Client: My target is 5-formyltetrahydrofolate cyclo-ligase: MSVPTPPPEPFPPITGDKAELRRRLRVLRRERVPARDRAADAESIALLALEVAHEAGVGRGGWVAAYESTPTEPPTEALVAALQGRGVRVLLPVTLPDWDLDWREAGSDVPLGRDAVGRAAVVFVPAHAVDGAGTRIGQGKGCYDRALARTDGVRVAVVHPWEVAREALPHEEHDLPVDAVITAATGLRRLPSWRTRPARA

My starting design is this minibinder: MDERDLIEELRRLLERVRKMSPKERRKALRRVLRIRVRWRDEFGGSPNRKEFAELYRELQPALDGRWAFADDEQ

Here is the predicted structure of the unmutated complex.
Amino acid sequence: MSVPTPPPEPFPPITGDKAELRRRLRVLRRERVPARDRAADAESIALLALEVAHEAGVGRGGWVAAYESTPTEPPTEALVAALQGRGVRVLLPVTLPDWDLDWREAGSDVPLGRDAVGRAAVVFVPAHAVDGAGTRIGQGKGCYDRALARTDGVRVAVVHPWEVAREALPHEEHDLPVDAVITAATGLRRLPSWRTRPARA
Amino acid sequence: MDERDLIEELRRLLERVRKMSPKERRKALRRVLRIRVRWRDEFGGSPNRKEFAELYRELQPALDGRWAFADDEQ
């Protein structure tokens, strides 16, 4: 079965220098994001987030951590609204001066503490790229690396369709992989660490 | 619209999925996800839940276009 459409543009050359890779990925966002139908992307991401929350067992009164997307990130505003519409409580990050994350509930400005992310059964994580092993390239400030160490929640990267690397991304030995990835074009992909998570009885 | 209408819509999508362009597949994926959410909200206890689940299991991978790293890396 052949696909008539040519393959997508290649992922940038992968080097051990994460800063260079982030810079190249930011250039690609500036080039490609303006061509996207952002409202359709937002809806797809929200629907996929509801699927992940359901699979993770999150119901009314349960907690999820998400974030407020920048204009060049995949849009998350509908994701937050959709979860809240289901009675799911949403944590949003508050960046601290030392690059760690405090947390607040969406709709409140009251800080809940760095450890509040431990409540979340699912953590939606921003990334510039993700690979098949669940290695992500973040913003370079270490914010989510510290926060993810404080939670046992399912880690879900939200990236643009072209930000899925076919080759292994550079990683540190202690980095936590993400368990799944969402893109607006290709849906939800569960990664190897998803299958090894303890099941609830 | 009842639960049979939703099941029939999934069946029609499944019959068409091999002929869909990438753009059509993205639109169909959103439609299938909307149906999935509505099913959980309104019909989660239905005696037809097994049939729904089987159709959904077939449609989701067929519509998501196979991840580039999944198809080539496995």
């Amino acid at each position: 079965m052949s696909v008539p459409t040519p393959p997508p543009e290649p992922f940038p050359p992968i080097t051990g220098d994460k800063a260079e890779l982030r810079r190249r990925l930011r250039v690609l966002r500036r080039e490609r994001v303006p061509a996207r139908d952002r409202a359709a992307d937002a809806e797809s991401i929200a629907l996929l987030a509801l699927e992940v929350a359901h699979e993770a067992g999150v119901g009314r009164g349960g907690w999820v951590a998400a974030y407020e997307s920048t204009p060049t990130e995949p849009p998350t505003e509908a994701l937050v609204a959709a979860l809240q519409g289901r009675g799911v409580r949403v944590l949003l990050p508050v960046t601290l001066p030392d690059w760690d994350l405090d947390w607040r509930e969406a709709g409140s400005d009251v800080p809940l503490g760095r450890d509040a992310v431990g409540r979340a059964a699912v953590v939606f994580v921003p990334a510039h790229a993700v690979d098949g092993a669940g290695t992500r390239i973040g913003q370079g400030k270490g914010c989510y690396d510290r926060a993810l160490a404080r939670t046992d929640g399912v880690r879900v990267a939200v990236v643009h369709p072209w930000e899925v690397a076919r080759e292994a991304l550079p990683h540190e030995e202690h980095d936590l992989p993400v368990d799944a990835v969402i893109t607006a074009a290709t849906g939800l992909r569960r990664l190897p660490s998803w299958r090894t998570r303890p099941a609830r009885a | 619209m009842d639960e049979r209408d939703l099941i029939e819509e999934l069946r029609r999508l499944l019959e068409r999925v091999r002929k869909m362009s990438p753009k059509e597949r993205r639109k169909a994926l959103r439609r299938v996800l909307r149906i999935r959410v509505r099913w959980r909200d309104e019909f989660g206890g239905s005696p037809n839940r097994k049939e729904f689940a089987e159709l959904y299991r077939e449609l989701q991978p067929a519509l998501d276009g196979r991840w580039a790293f999944a198809d080539d890396e496995q």

How does it sit?

Consultant: Every structure and binding verdict here is computed, not measured. The binder's second helix lies along a helical stretch of the target. Binder Arg30 rests against target Ala40 and Ser44, and binder Leu33 against Leu47 and Leu48. Salt bridges join binder Arg34 to target Glu43, Arg36 and Arg40 to Glu51, and Asp41 to Arg86. From the third helix, Tyr56 hydrogen bonds to target Glu51, while Trp67 and Phe69 in the fourth cover a patch around target Val164 and Arg189. Each variant is compared with the parent, the best design so far.

Client: Tell me whether binder Phe69 to Glu leaves predicted binding better or worse.

Consultant: Neither; it looks about equal, so the parent stays. The ring lay against target Gly132, Val164, Arg189 and Leu191, whereas glutamate finds no lasting partner and the pose shifts. Those ring contacts appear dispensable.

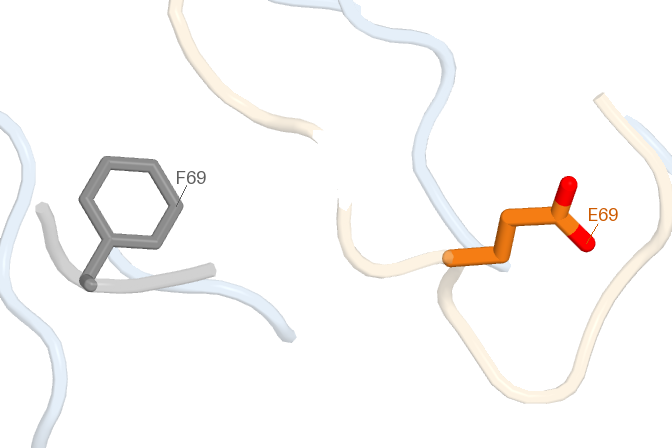
Binder Phe69 to Glu, old side chain gray and new orange, with no target residue (blue in these close-ups) near enough to draw. In every panel, a dashed line is a polar contact in that particular model; the text counts only contacts that most of the models share.

Client: Is predicted binding enhanced by the Trp67 to Met variant?

Consultant: No, essentially unaltered, and the parent stays. Tryptophan covered target residues including Val164, Val181 and Leu188. Methionine holds none of them, though binder Arg66 settles against target Arg189 as the pose moves. A broad contact need not be an essential one.

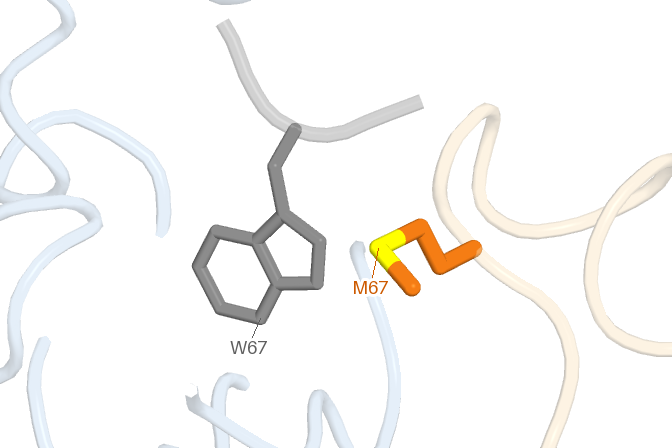
Binder Trp67 to Met, with no target residue close enough to show.

Client: Would the Arg40 to Leu variant outcompete the parent?

Consultant: Yes, it is predicted to, and it becomes the parent. Position 40 gives up its salt bridge to target Glu51 but still touches His54. The binder resettles, bringing its Leu33 against target Ser44, Val37 against Leu47, and Tyr56 against Glu51. Closer packing along the helix may be worth more than an exposed charge pair.

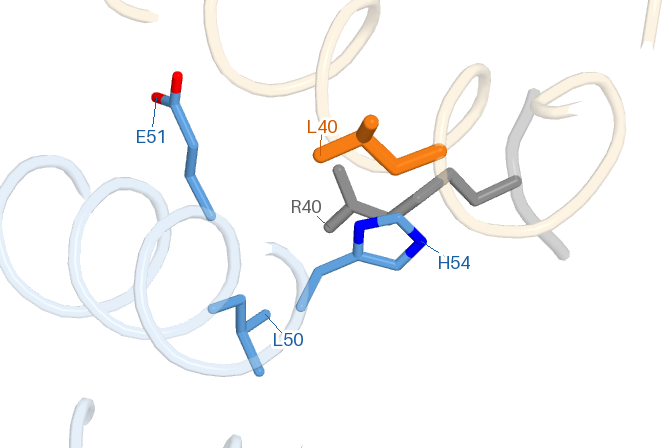
Binder Arg40 to Leu beside target Leu50, Glu51 and His54.

Client: Does Leu40 to His leave binding better or worse?

Consultant: Far worse in the prediction, so leucine stays. It sat against target His54, and with histidine the binder has no reliable placement. Perhaps a stiff polar ring fits poorly where leucine or a flexible arginine can lie.

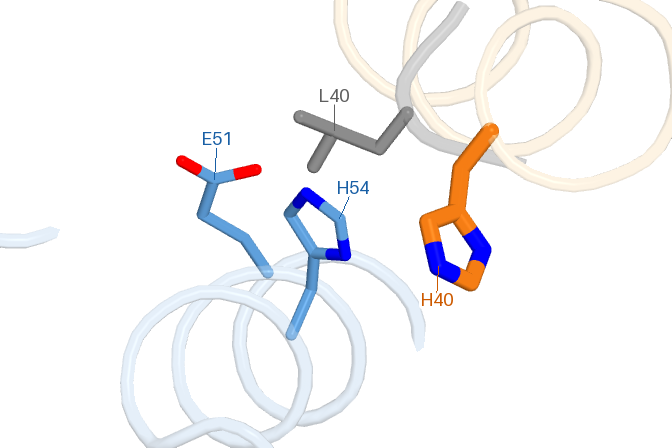
Binder Leu40 to His near target Glu51 and His54.

Client: Is binding enhanced by Pro61 to Ile together with Phe69 to Glu?

Consultant: Yes, predicted binding is enhanced, and both carry forward. Neither position touches the target consistently before or after, although binder Trp67 trades target Arg189 for Pro8 as the pose shifts. Isoleucine might regularize the third helix, but the contacts don't explain the gain. Glu69 was neutral alone only on an earlier parent, so neither substitution can take the credit.

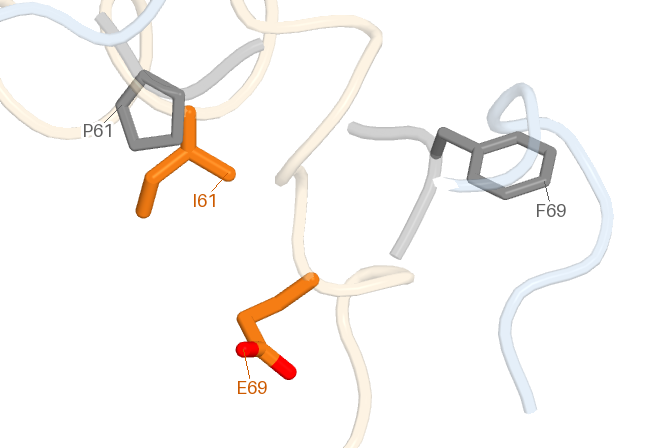
Binder Pro61 to Ile and Phe69 to Glu, with no target residue in drawing range.

Client: Would a variant with Arg26 to Trp and Leu29 to Ser outcompete the parent?

Consultant: No, it is expected to lose badly, and neither is kept. Arg26 has no regular partner in the parent, while Leu29 leans on target Ala185. The variant has no dependable pose. Losing that nonpolar contact could be responsible, but so could the added tryptophan.

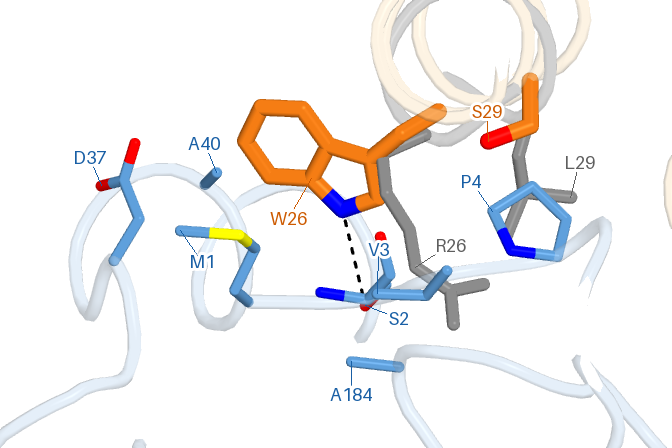
Binder Arg26 to Trp and Leu29 to Ser, with target residues including Pro4, Asp37, Ala40 and Ala184.

Client: Tell me whether Arg66 to His helps or hurts.

Consultant: Neither; modelled binding is about equal, and arginine stays. It only grazed target Pro8 and Arg166. Histidine makes no lasting contact, and binder Trp67 slips off Pro8, again suggesting that the fourth helix is loosely engaged.

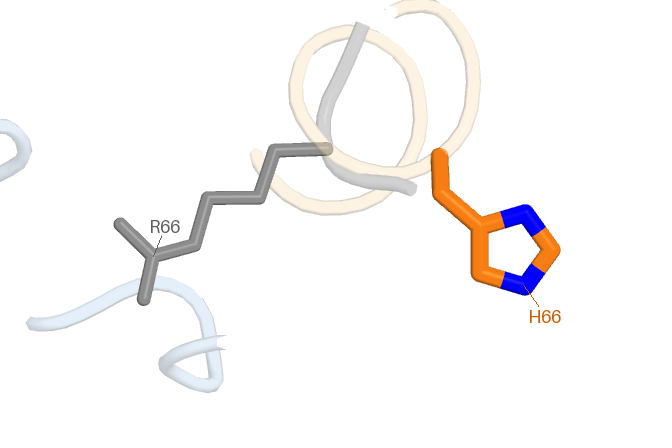
Binder Arg66 to His, with no target residue near enough to appear.

Client: Is binding enhanced by the Arg30 to Lys variant?

Consultant: No, it is sharply diminished in the prediction, and the parent stands. Arginine lies against target Ala40 and forms a salt bridge with Glu43. Lysine keeps the charge, yet the binder cannot be placed with confidence. Arginine's reach and flat, hydrogen-bonding guanidinium group probably matter here.

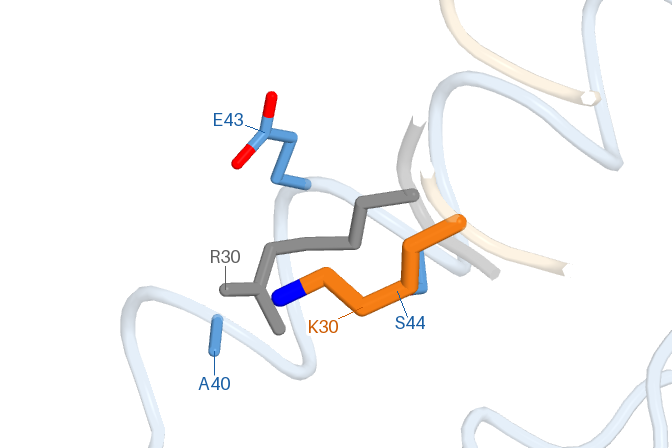
Binder Arg30 to Lys facing target Ala40, Glu43 and Ser44.

Client: Would the Leu33 to Phe variant outcompete the parent?

Consultant: Yes, by prediction it would, and it is the new parent. Phenylalanine retains leucine's contacts with target Ser44, Leu47 and Leu48 and also reaches Gly187. The larger ring seems to fill the space between the target's helix and a neighboring strand. Binder Trp67 loses target Pro8 along the way.

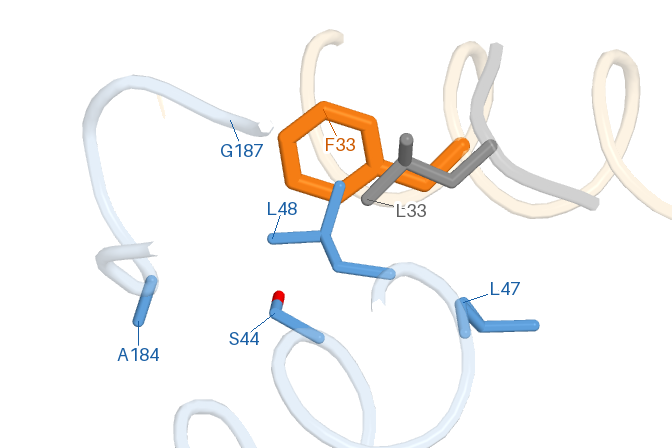
Binder Leu33 to Phe among target Ser44, Leu47, Leu48, Ala184 and Gly187.

Client: Do Leu29 to Asn and Gln74 to Arg together leave binding better or worse?

Consultant: Much worse, as modelled, so both are dropped. The binder adopts a different pose, in which position 29 leaves target Ala185 and hydrogen bonds to the backbone of target Ser69. Position 74, previously free, forms a salt bridge with target Glu73. These new polar contacts apparently cannot replace the original interface.

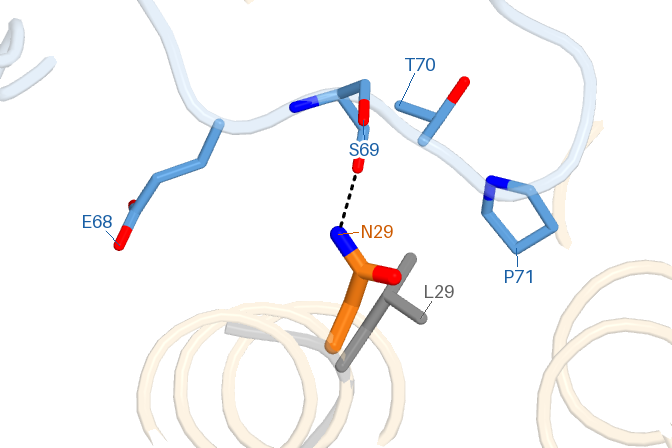
Binder Leu29 to Asn near target Glu68, Ser69, Thr70 and Pro71.

Client: Is binding enhanced by Leu29 to Asn alone?

Consultant: No, predicted binding is greatly diminished, and leucine stays. In place of the contact with target Ala185, there is no trustworthy pose at all. This substitution is damaging by itself, probably because a polar amide is a poor partner for alanine's methyl group.

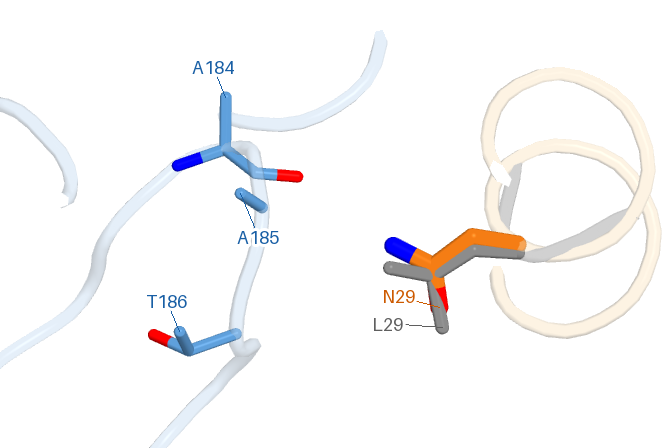
Binder Leu29 to Asn beside target Ala184, Ala185 and Thr186.

Client: Would a variant with Gly65 to Pro and Trp67 to Ala outcompete the parent?

Consultant: Plausibly not; they are predicted to be evenly matched, so the parent stays. Neither original residue has a steady partner. Proline gains none, alanine just brushes target Thr186, and a shift lets binder Arg66 hydrogen bond to the backbone of target Val164. Once more, the tryptophan looks expendable.

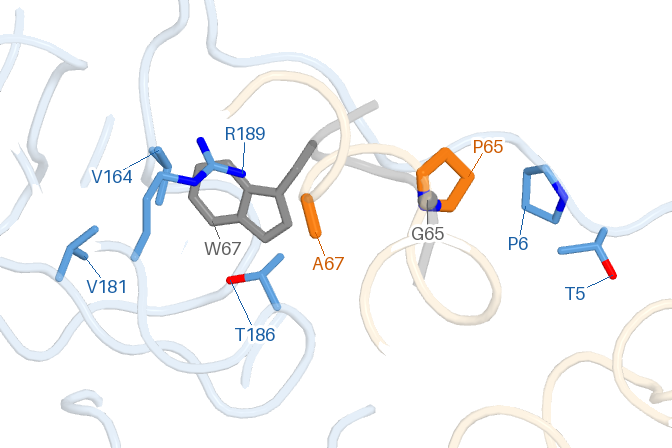
Binder Gly65 to Pro and Trp67 to Ala, with target residues including Pro6, Val164, Thr186 and Arg189.

Client: Tell me whether Gly65 to Pro alone is better or worse.

Consultant: Far worse in computed binding, and glycine stays. It had no persistent target contact, yet the variant loses any convincing placement. Proline restricts the backbone, which may be tolerable only once the bulky Trp67 is gone. The contacts don't settle that.

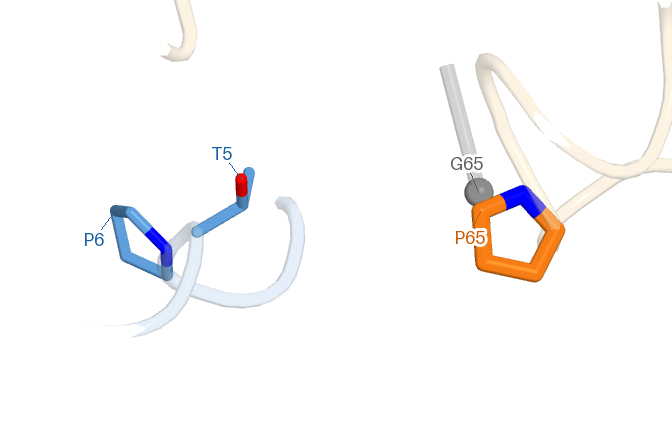
Binder Gly65 to Pro near target Thr5 and Pro6.

Client: Is binding enhanced by the Val32 to Ala variant?

Consultant: No, it is predicted to fall steeply, so valine stays. The variant has no reliable pose, although Val32 makes no regular target contact that would explain this. It may instead support the second helix within the binder's own fold.

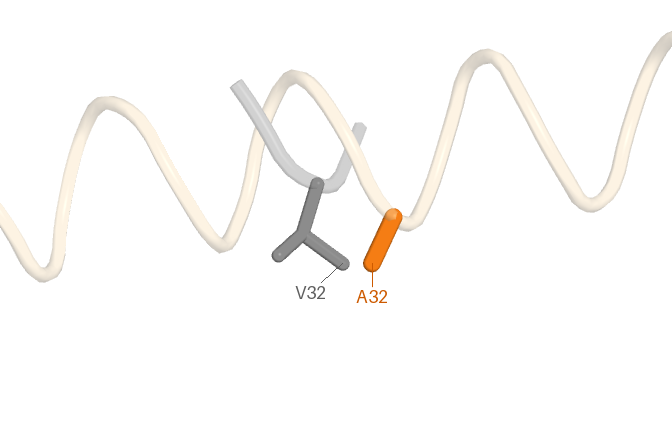
Binder Val32 to Ala, with no target residue close enough to draw.

Client: Would Val37 to Phe with Asp64 to Ser outcompete the parent?

Consultant: No, that variant is expected to lose by a wide margin, and neither is kept. Valine sits against target Leu47 and Leu50; phenylalanine keeps Leu50 but exchanges Leu47 for Arg86. Position 64 touches target Thr186 either way. The pose shifts, costing binder Arg36 its packing against target Glu51 and binder Arg66 its contact with Thr186. The ring may be too bulky, though the serine could also contribute.

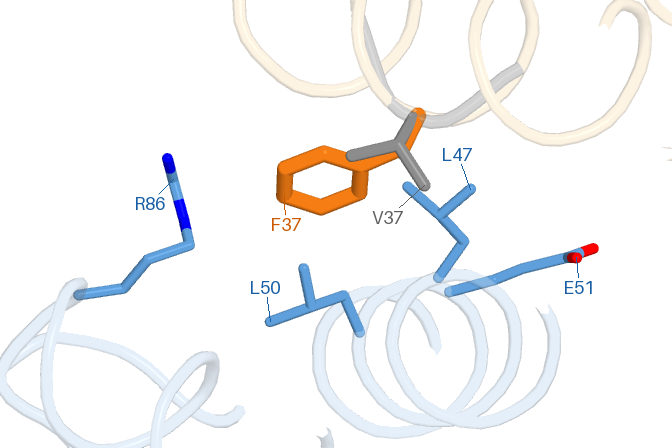
Binder Val37 to Phe among target Leu47, Leu50, Glu51 and Arg86.

Client: Do Asp5 to Glu and Gln60 to Leu leave binding better or worse?

Consultant: Better, by prediction, and both enter the parent. Position 5 stays clear of the target. Gln60 skimmed target Thr186, Gly187 and Leu188, while leucine skims only Thr186. Both new residues favor helices, which might help, but the contacts explain little and the two effects cannot be separated.

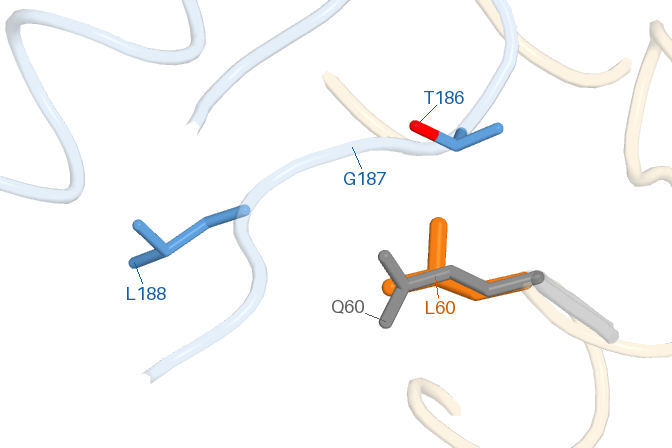
Binder Gln60 to Leu near target Thr186, Gly187 and Leu188.

Client: Is binding enhanced by Leu29 to Asn on this parent?

Consultant: No, modelled binding is again severely diminished, and leucine stays. It still rests on target Ala185, and asparagine leaves the binder without a credible pose. The latest substitutions do not appear to relieve that dependence.

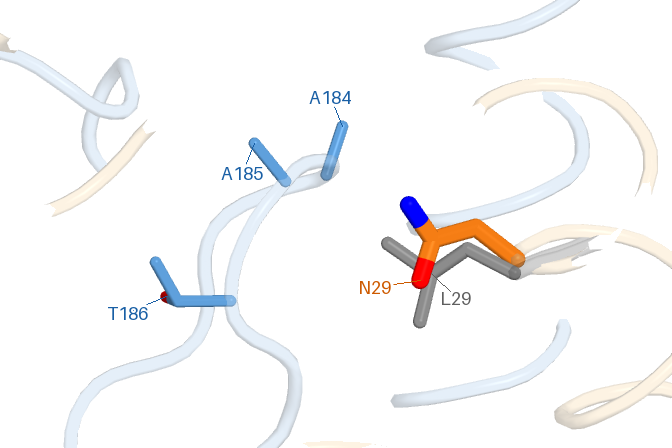
Binder Leu29 to Asn alongside target Ala184, Ala185 and Thr186.

Client: Would Leu29 to Asn with Ala70 to Asn outcompete the parent?

Consultant: No, it is predicted to lose heavily, and the parent stands. Leu29 touched target Ala185, Ala70 had no steady partner, and the variant cannot be reliably positioned. Asn29 alone does comparable harm, so this says little about position 70 beyond its offering no rescue.

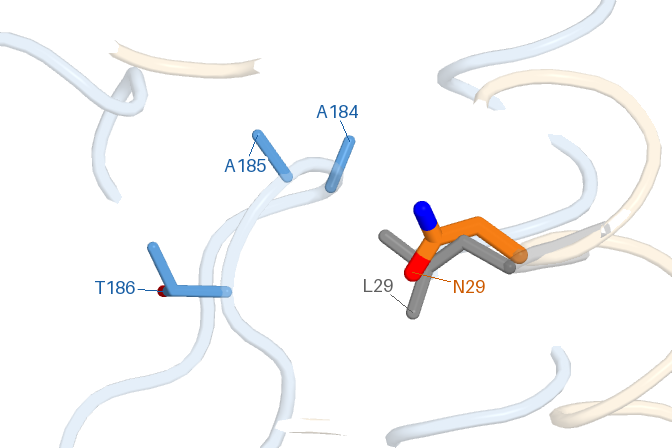
Binder Leu29 to Asn from the paired variant, with target Ala184, Ala185 and Thr186.

Client: Which design comes out best overall?

Consultant: This one: MDERELIEELRRLLERVRKMSPKERRKALRRVFRIRVRWLDEFGGSPNRKEFAELYRELLIALDGRWAEADDEQ

It carries Asp5 to Glu, Leu33 to Phe, Arg40 to Leu, Gln60 to Leu, Pro61 to Ile and Phe69 to Glu. It is predicted to bind far better than the starting design, with a confidently modelled interface.

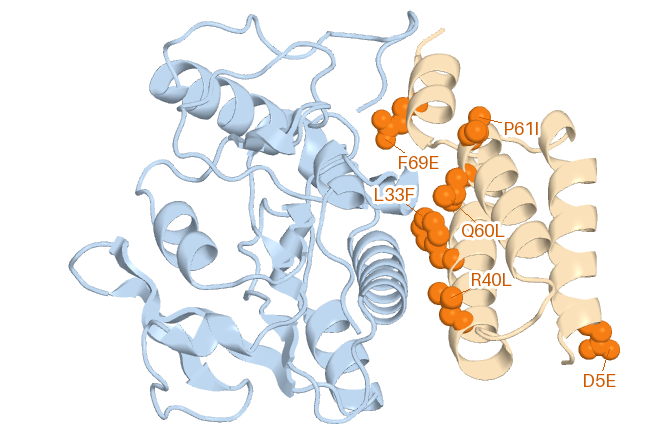
The whole final complex, target pale blue and binder pale orange, with side chains that differ from the start as orange spheres.

Client: So what does this target want from a binder?

Consultant: The predictions favor a helix with a nonpolar face: binder Leu29 on target Ala185, an aromatic ring at 33 spanning Ser44, Leu47, Leu48 and Gly187, a compact Val37 on Leu47 and Leu50, and Leu40 against Glu51 and His54. They also favor arginine at 30, beside target Ala40.

Polar contacts border that face. Binder Arg34 pairs with target Glu43, Arg36 with Glu51 and Glu55, and Asp41 with Arg86, while Tyr56 hydrogen bonds to Glu51. No variant tests these individually. The fourth helix is more forgiving at 66, 67 and 69, although in the final model binder Glu69 pairs with target Arg36, and binder Gly65 shares a backbone hydrogen bond with target Ala185.

The predictions argue against asparagine at 29, lysine at 30, histidine at 40, shrinking Val32 to alanine, and proline at 65 while Trp67 remains. Serine at 29 and phenylalanine at 37 are also suspect, though each appears only alongside another substitution.